The target was the DUF192 domain-containing protein from a Flavobacteriaceae bacterium.

Target sequence: MMPLKNKILSFIVGLTALTSISCKQSGKTQLKPTKINRAFIHEGNLQLNSKGEQKSHEFFIEIADDDYQRATGLMDRQSMKDNQGMLFIFPTERPLNFYMKNTYIGLDLIFANDKAEIIHIHKYAKPLDLSSISSVFPAMYVFEVNAGLTDQLNIEIGDDFSFNYLDEK

Starting minibinder sequence: NEEEDEAAEELRQLMLAILRKMIERAEGDEEKRRELEESYEEIASMNIDELKEYLREMGISVFKEP

Computed backbone of the complex, before any changes:
């Protein structure tokens, strides 16, 4: 235990004053779940890089970069294509907590730091599961894809991605 | 309590596993690797009370709803 300086501990402490934000809305519990058919909107492109295989994988993405979009996420969607995903962008790197409330698509959640490096992957998140899914370390990005894709594409912690917006409106 | 301690310990092991993988992938960047190794040792050396305080300060819940 030679180094007593803990840079990860120091920078994280400053951010925890901003609560963990549940990015999916707390719902009402009295109504039967209602299917709402929301179509996928191609808002950007994302290139997911597997360093182990030296390959890149291309996705069409929706981008959730404000409070409302992040709270809604992929809720009420019935399906998503394997070349589609949703990229959540937060204003700062922070501890994140997600859940699968009102989410019918099984997902892999890819948590990344402010350099878009993958720090944690939560695999096979179950539809409608209200359990909290933690980023474990501070994250600035979450990329959600169909459950099982990170295994299929051999995406691992330490891999990275890049993305771009399409046209502004 | 015992449930909280077990949950915190499970999270410690997950954090250490993540850091280990990041260290492996940081080849060619000695500064980054050194920083990750320091974080690994710090987290690994915490007693359970220190660990729970660290997780709480990070905003990571280790407790189930009452």

All structures and binding effects described here were predicted by a model, and none was measured in an experiment.

The first mutant, E38H in the binder's helix 2, was about as likely to bind, by the model, as the starting design, which remained the baseline. The pose shifted, but neither glutamate nor histidine made steady contact with the target, which probably explains why losing the charge mattered so little.

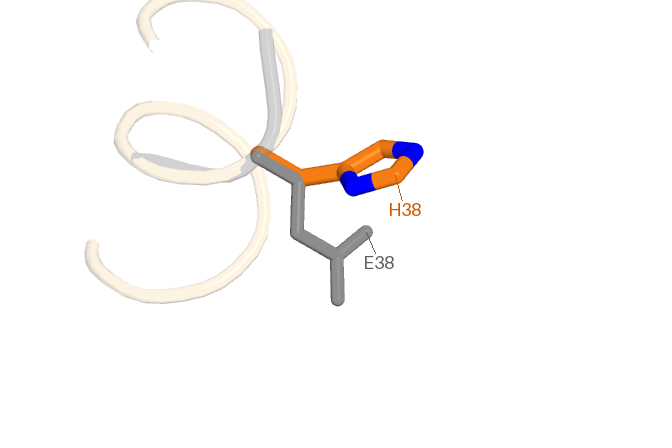
E38H, with the old side chain gray and the new one orange; target residues, blue in close-ups, are too distant to appear here. Dashes in these pictures mark polar contacts in a single prediction; a bond that most other predictions lack is treated as absent in the text.

K21M in helix 1, together with E57R in helix 3, gave a poorer predicted binder. Binder K21 had rested against target I157, while binder E57 had no stable partner. The mutant could not be placed reliably on the target, so its contacts were unknown, and neither substitution could be blamed alone.

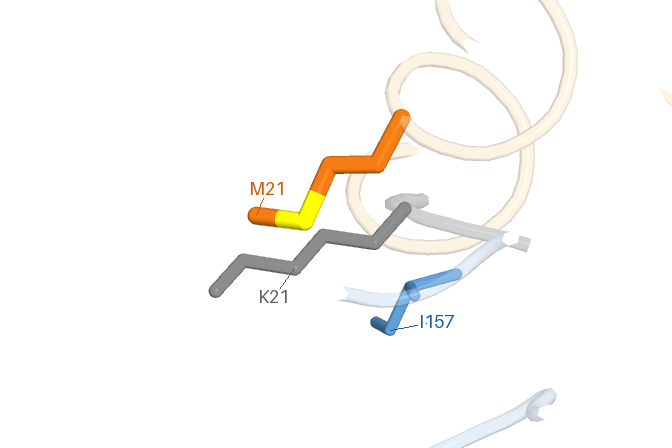
Binder substitution K21M beside target I157.

V62A, in the loop after helix 3, left the prediction essentially unchanged and was not kept. Neither side chain engaged the target consistently. In the shifted pose binder R25 reached target K51, with no evident benefit.

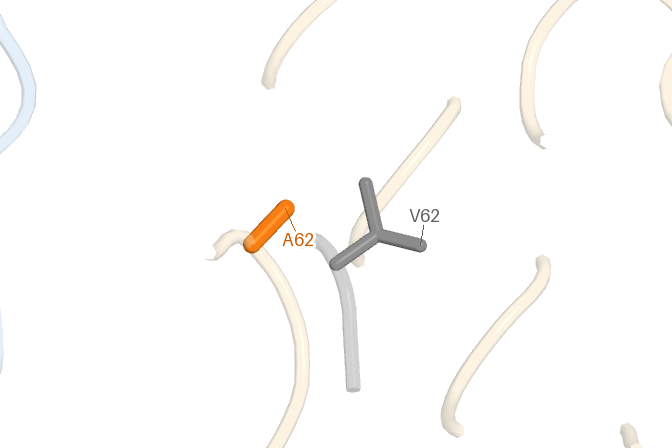
Binder substitution V62A, with no target residue near enough to show.

The pairing of M15L and E57W was strongly disfavored by the calculation. Binder M15, in helix 1, had lain against target V136 and F137, whereas binder E57 had been free of steady contacts. A branched leucine or a bulky tryptophan might have disturbed the fit, but with two substitutions and no dependable pose, the cause stayed open.

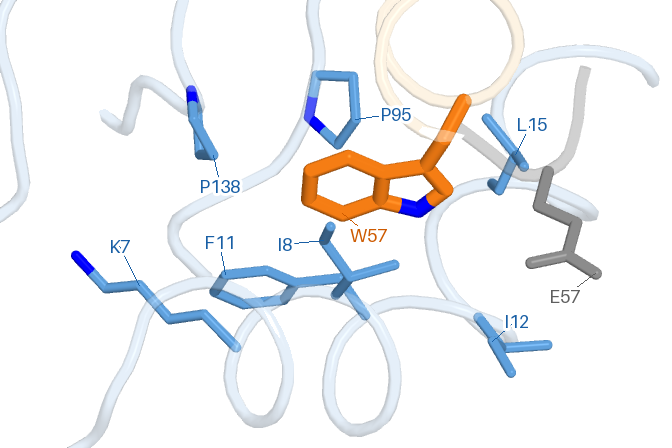
Binder substitution E57W among target residues including I8, F11, P95 and P138.

Reversing a charge in helix 2 with E42K made no real difference to predicted binding. The glutamate had only grazed target L4 and K5, and the lysine found no lasting partner. As the pose moved, binder I18 traded target H120 for its neighbor I119.

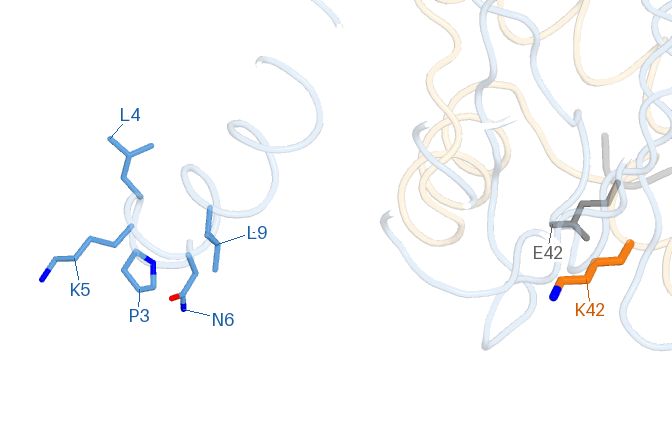
Binder substitution E42K near target P3, L4, K5, N6 and L9.

L19E in helix 1 was neither favored nor disfavored by the calculation. Glutamate leaned on target F137 as leucine had, in an adjusted pose. Its methylene groups may have supplied enough nonpolar surface for the ring.

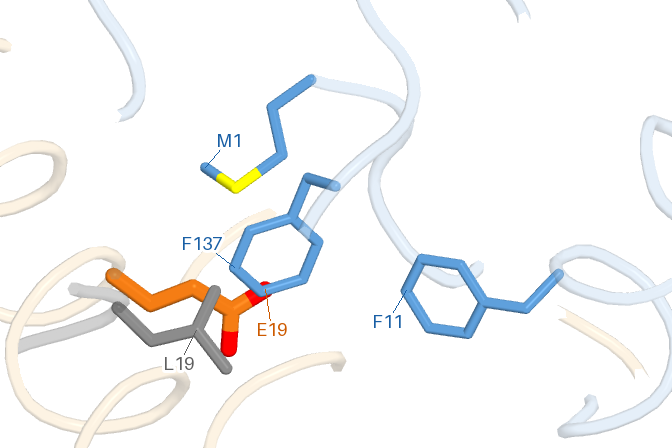
Binder substitution L19E with target M1, F11 and F137.

With E38Q, the model rated binding about as likely as before. The pose moved, but the neutral amide, like the acid it replaced in helix 2, formed no persistent contact.

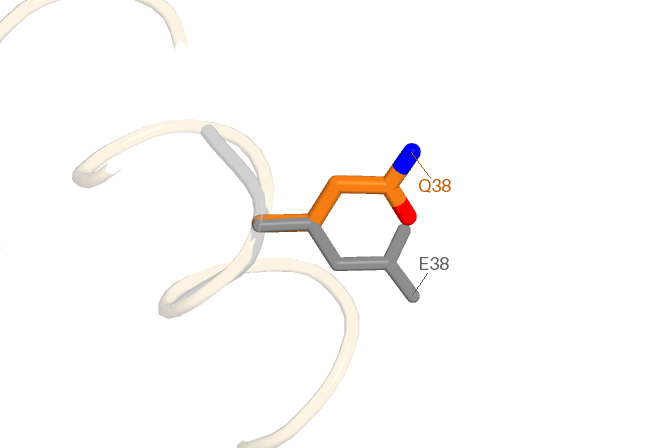
Binder substitution E38Q, with the old binder overlaid on the new pose and no target residue in range.

E57Q produced a comparable predicted binder. Unlike glutamate, the glutamine in helix 3 touched target F11, and the altered pose brought binder E42 against target K5. These added contacts near the target's N-terminus brought no computed advantage.

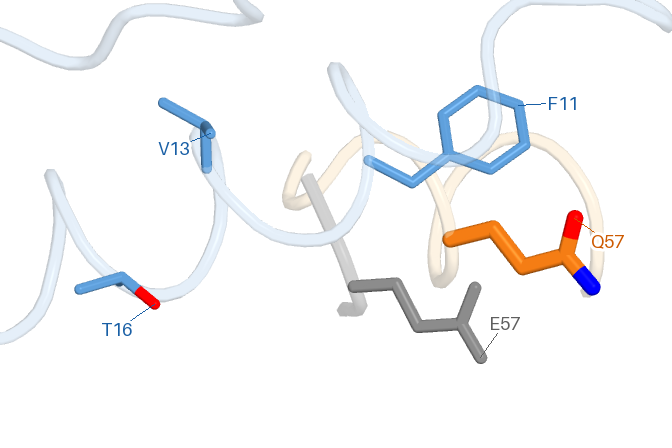
Binder substitution E57Q near target F11, V13 and T16.

The calculation was also indifferent to E38T. The pose shifted, and threonine had no more hold on the target than glutamate. Together with the histidine and glutamine mutants, this suggested that binder position 38 contributed little to the interface.

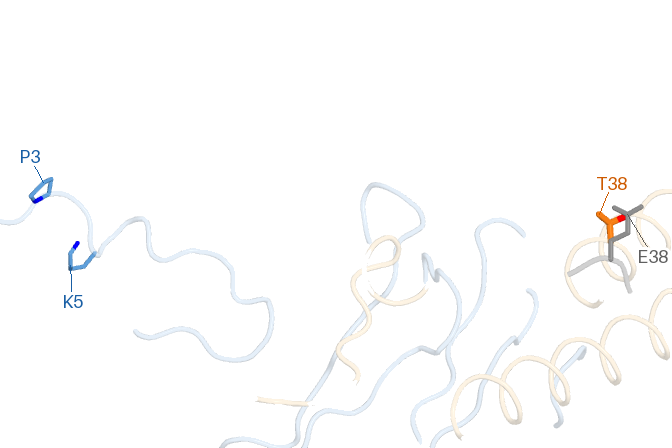
Binder substitution E38T with target P3 and K5.

I18Y made the design far less likely to bind, by the model. Binder I18 had sat at the center of the helix 1 contact face, among target H120, V136, F137 and I157. The mutant had no trustworthy pose, but a plausible inference is that this largely nonpolar site suited a compact aliphatic group better than a large ring with a hydroxyl.

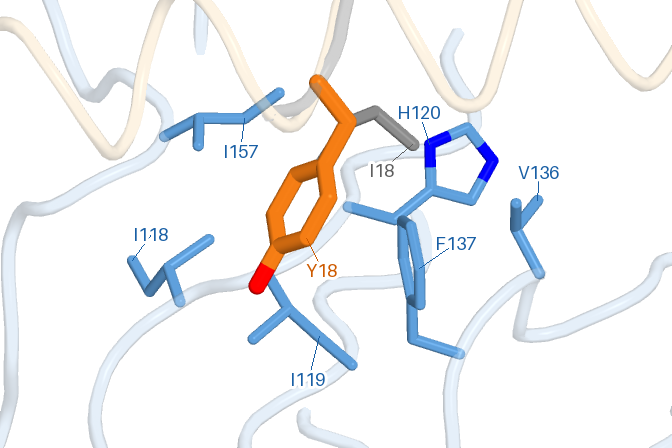
Binder substitution I18Y, overlaid on the earlier pose, with target I118, I119, H120, V136, F137 and I157.

Combining I18K with M58R yielded a much poorer predicted binder. Binder I18 had occupied the site between target V136 and I157, and binder M58, in helix 3, had covered target F137 and P138. No reliable pose emerged. Burying charge against either nonpolar patch would be expected to be costly, although the two effects could not be separated.

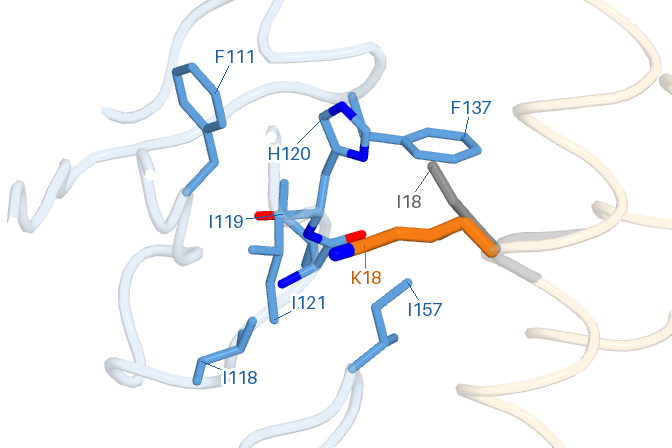
Binder substitution I18K, overlaid on the earlier pose, among target residues including I119, H120, F137 and I157.

The loop substitutions I60F and V62A were together favored by the calculation, and both entered the baseline. Binder I60 had contacted target V136; in the new pose, phenylalanine kept that contact and extended to target P95. Binder position 62 still had no steady partner. Since V62A alone had been neutral, the gain probably came from I60F, whose flat ring is well suited to lying against proline.

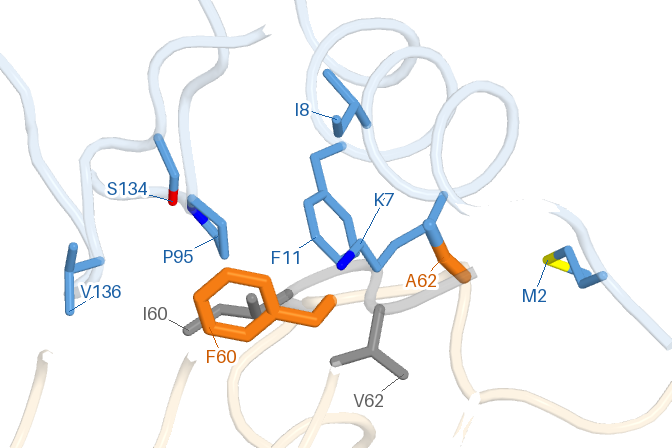
Binder substitutions I60F and V62A, with the old binder overlaid on the new pose, near target residues including I8, P95, S134 and V136.

E3G, at the start of helix 1, was about as good a predicted binder as this new baseline and was not carried forward. The pose changed, but neither glutamate nor glycine held a contact with the target.

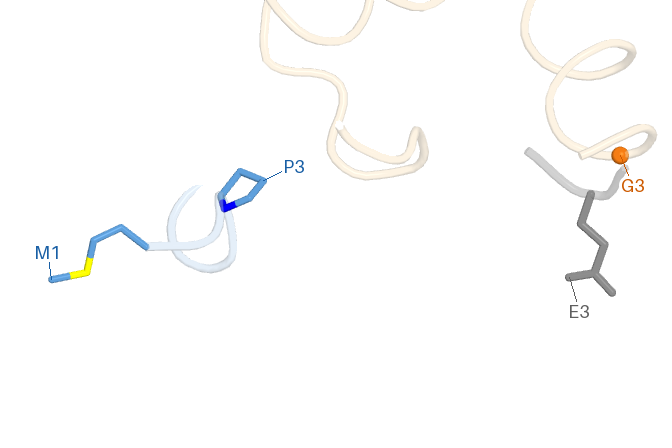
Binder substitution E3G near target M1 and P3.

By the model, K21E was less likely to bind. In the baseline, binder K21 had formed a salt bridge with target E156 while lying against I157. Glutamate preserved the I157 contact in a shifted pose but set a negative charge beside E156. Replacing attraction with repulsion was the likely cause of the loss.

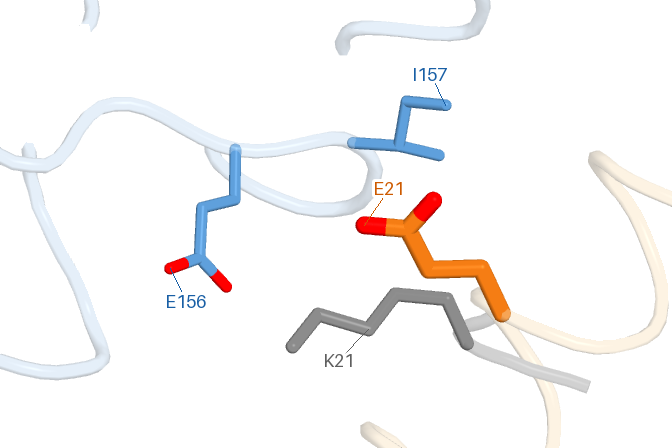
Binder substitution K21E beside target E156 and I157.

M58L in helix 3 gave a better predicted binder and joined the baseline. Methionine and leucine both rested on target P138, so the contacts did not explain the gain. Leucine is less flexible and may have presented a similar nonpolar surface at a lower cost in ordering.

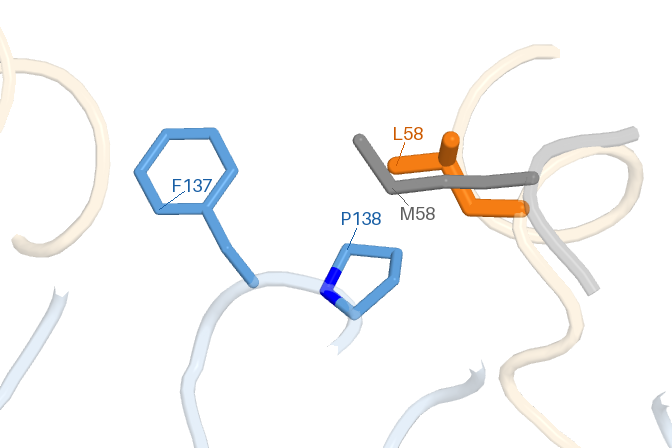
Binder substitution M58L with target F137 and P138.

The mutant carrying M22K and E57D was heavily disfavored by the calculation. Binder M22, in helix 1, had spanned target E117 and I157, but lysine retained only I157 and made no salt bridge to E117. Nearby, binder I18 lost target I119, and binder K21 lost target I157. Binder position 57 had no steady contact before or after. This pattern pointed to the lysine disturbing the packing of helix 1, though an effect of E57D could not be excluded.

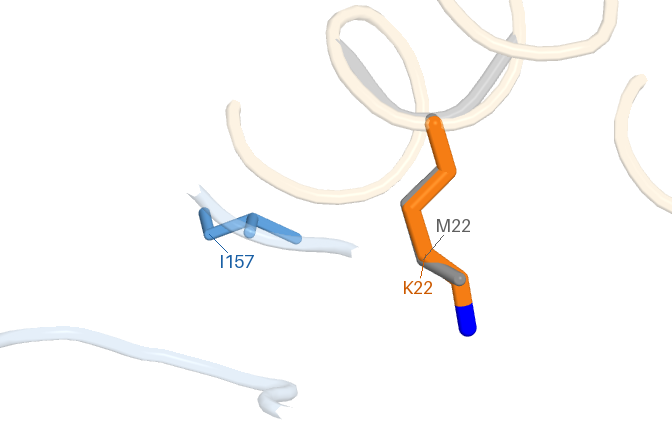
Binder substitution M22K beside target I157, with the old binder overlaid on the new pose.

M15Q in helix 1 was more likely to bind, by the model, and was added to the baseline. In a shifted pose, glutamine maintained methionine's contacts with target V136 and F137 and added a hydrogen bond to the V136 backbone. The benefit plausibly came from a side chain of similar reach whose amide could pair with a main-chain group in this nonpolar patch.

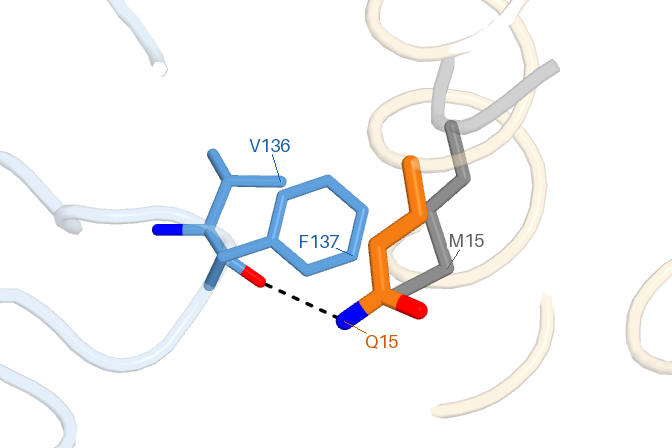
Binder substitution M15Q with target V136 and F137.

E10R, also in helix 1, left predicted binding about level, and the baseline stood. Despite a change of pose, arginine was no more engaged with the target than glutamate had been.

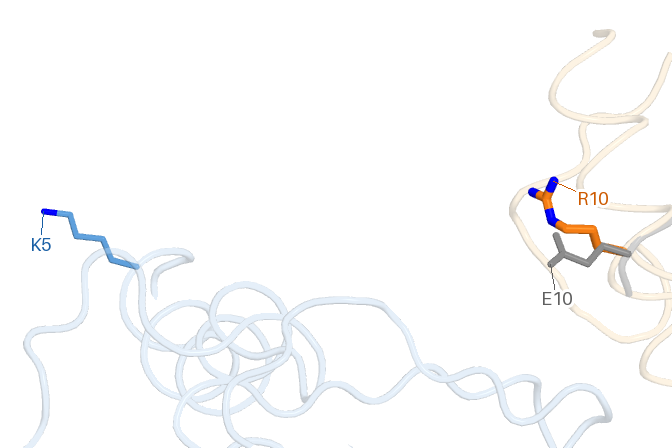
Binder substitution E10R near target K5.

The best design overall carried M15Q, M58L, I60F and V62A. It was a far better predicted binder than the starting design, and its interface was modelled with confidence.

Final minibinder sequence: NEEEDEAAEELRQLQLAILRKMIERAEGDEEKRRELEESYEEIASMNIDELKEYLRELGFSAFKEP

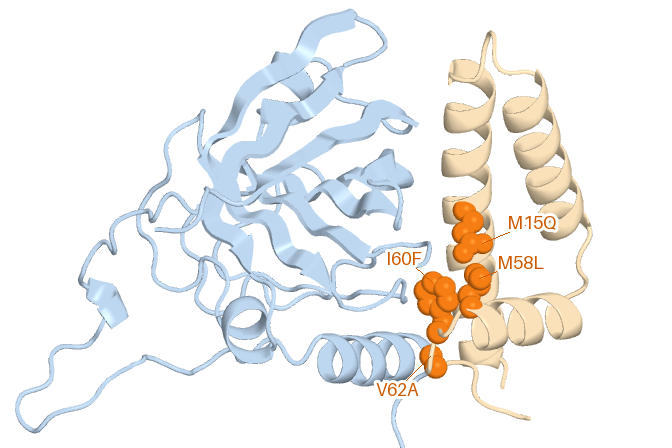
The whole final complex, with the target pale blue, the binder pale orange and the side chains that differ from the start as orange spheres.

The predictions favored a binder that covered the target's V136, F137 and P138 loop along with the adjoining I119, H120 and I157. Binder I18 was central, and isoleucine was much preferred there to tyrosine. Around it, the best combination was glutamine at 15 for packing and a backbone hydrogen bond, leucine at 58 against target P138, and phenylalanine at 60 across target P95, V136 and F137. Binder L14, L19 and M22 completed the packing, although position 19 also accepted glutamate and position 14 was never varied.

Along the target's acidic edge, the modelled interface used positive side chains. In the final complex, binder R25 formed salt bridges with target E156 and D159 and a hydrogen bond to the I157 backbone, while binder K32 paired with target E117 despite the nearby target K51. Neither binder position was tested by substitution. At binder position 21, lysine was preferred to glutamate, even though its salt bridge was absent from the final pose.

Substitutions at binder positions 3, 10, 38 and 42 offered no predicted gain, nor did E57Q or V62A alone. The calculations argued against a bulky polar ring at 18 and a negative charge at 21. Less certainly, because the evidence came from double mutants, they also argued against placing positive charges at the packing positions 18, 22 and 58.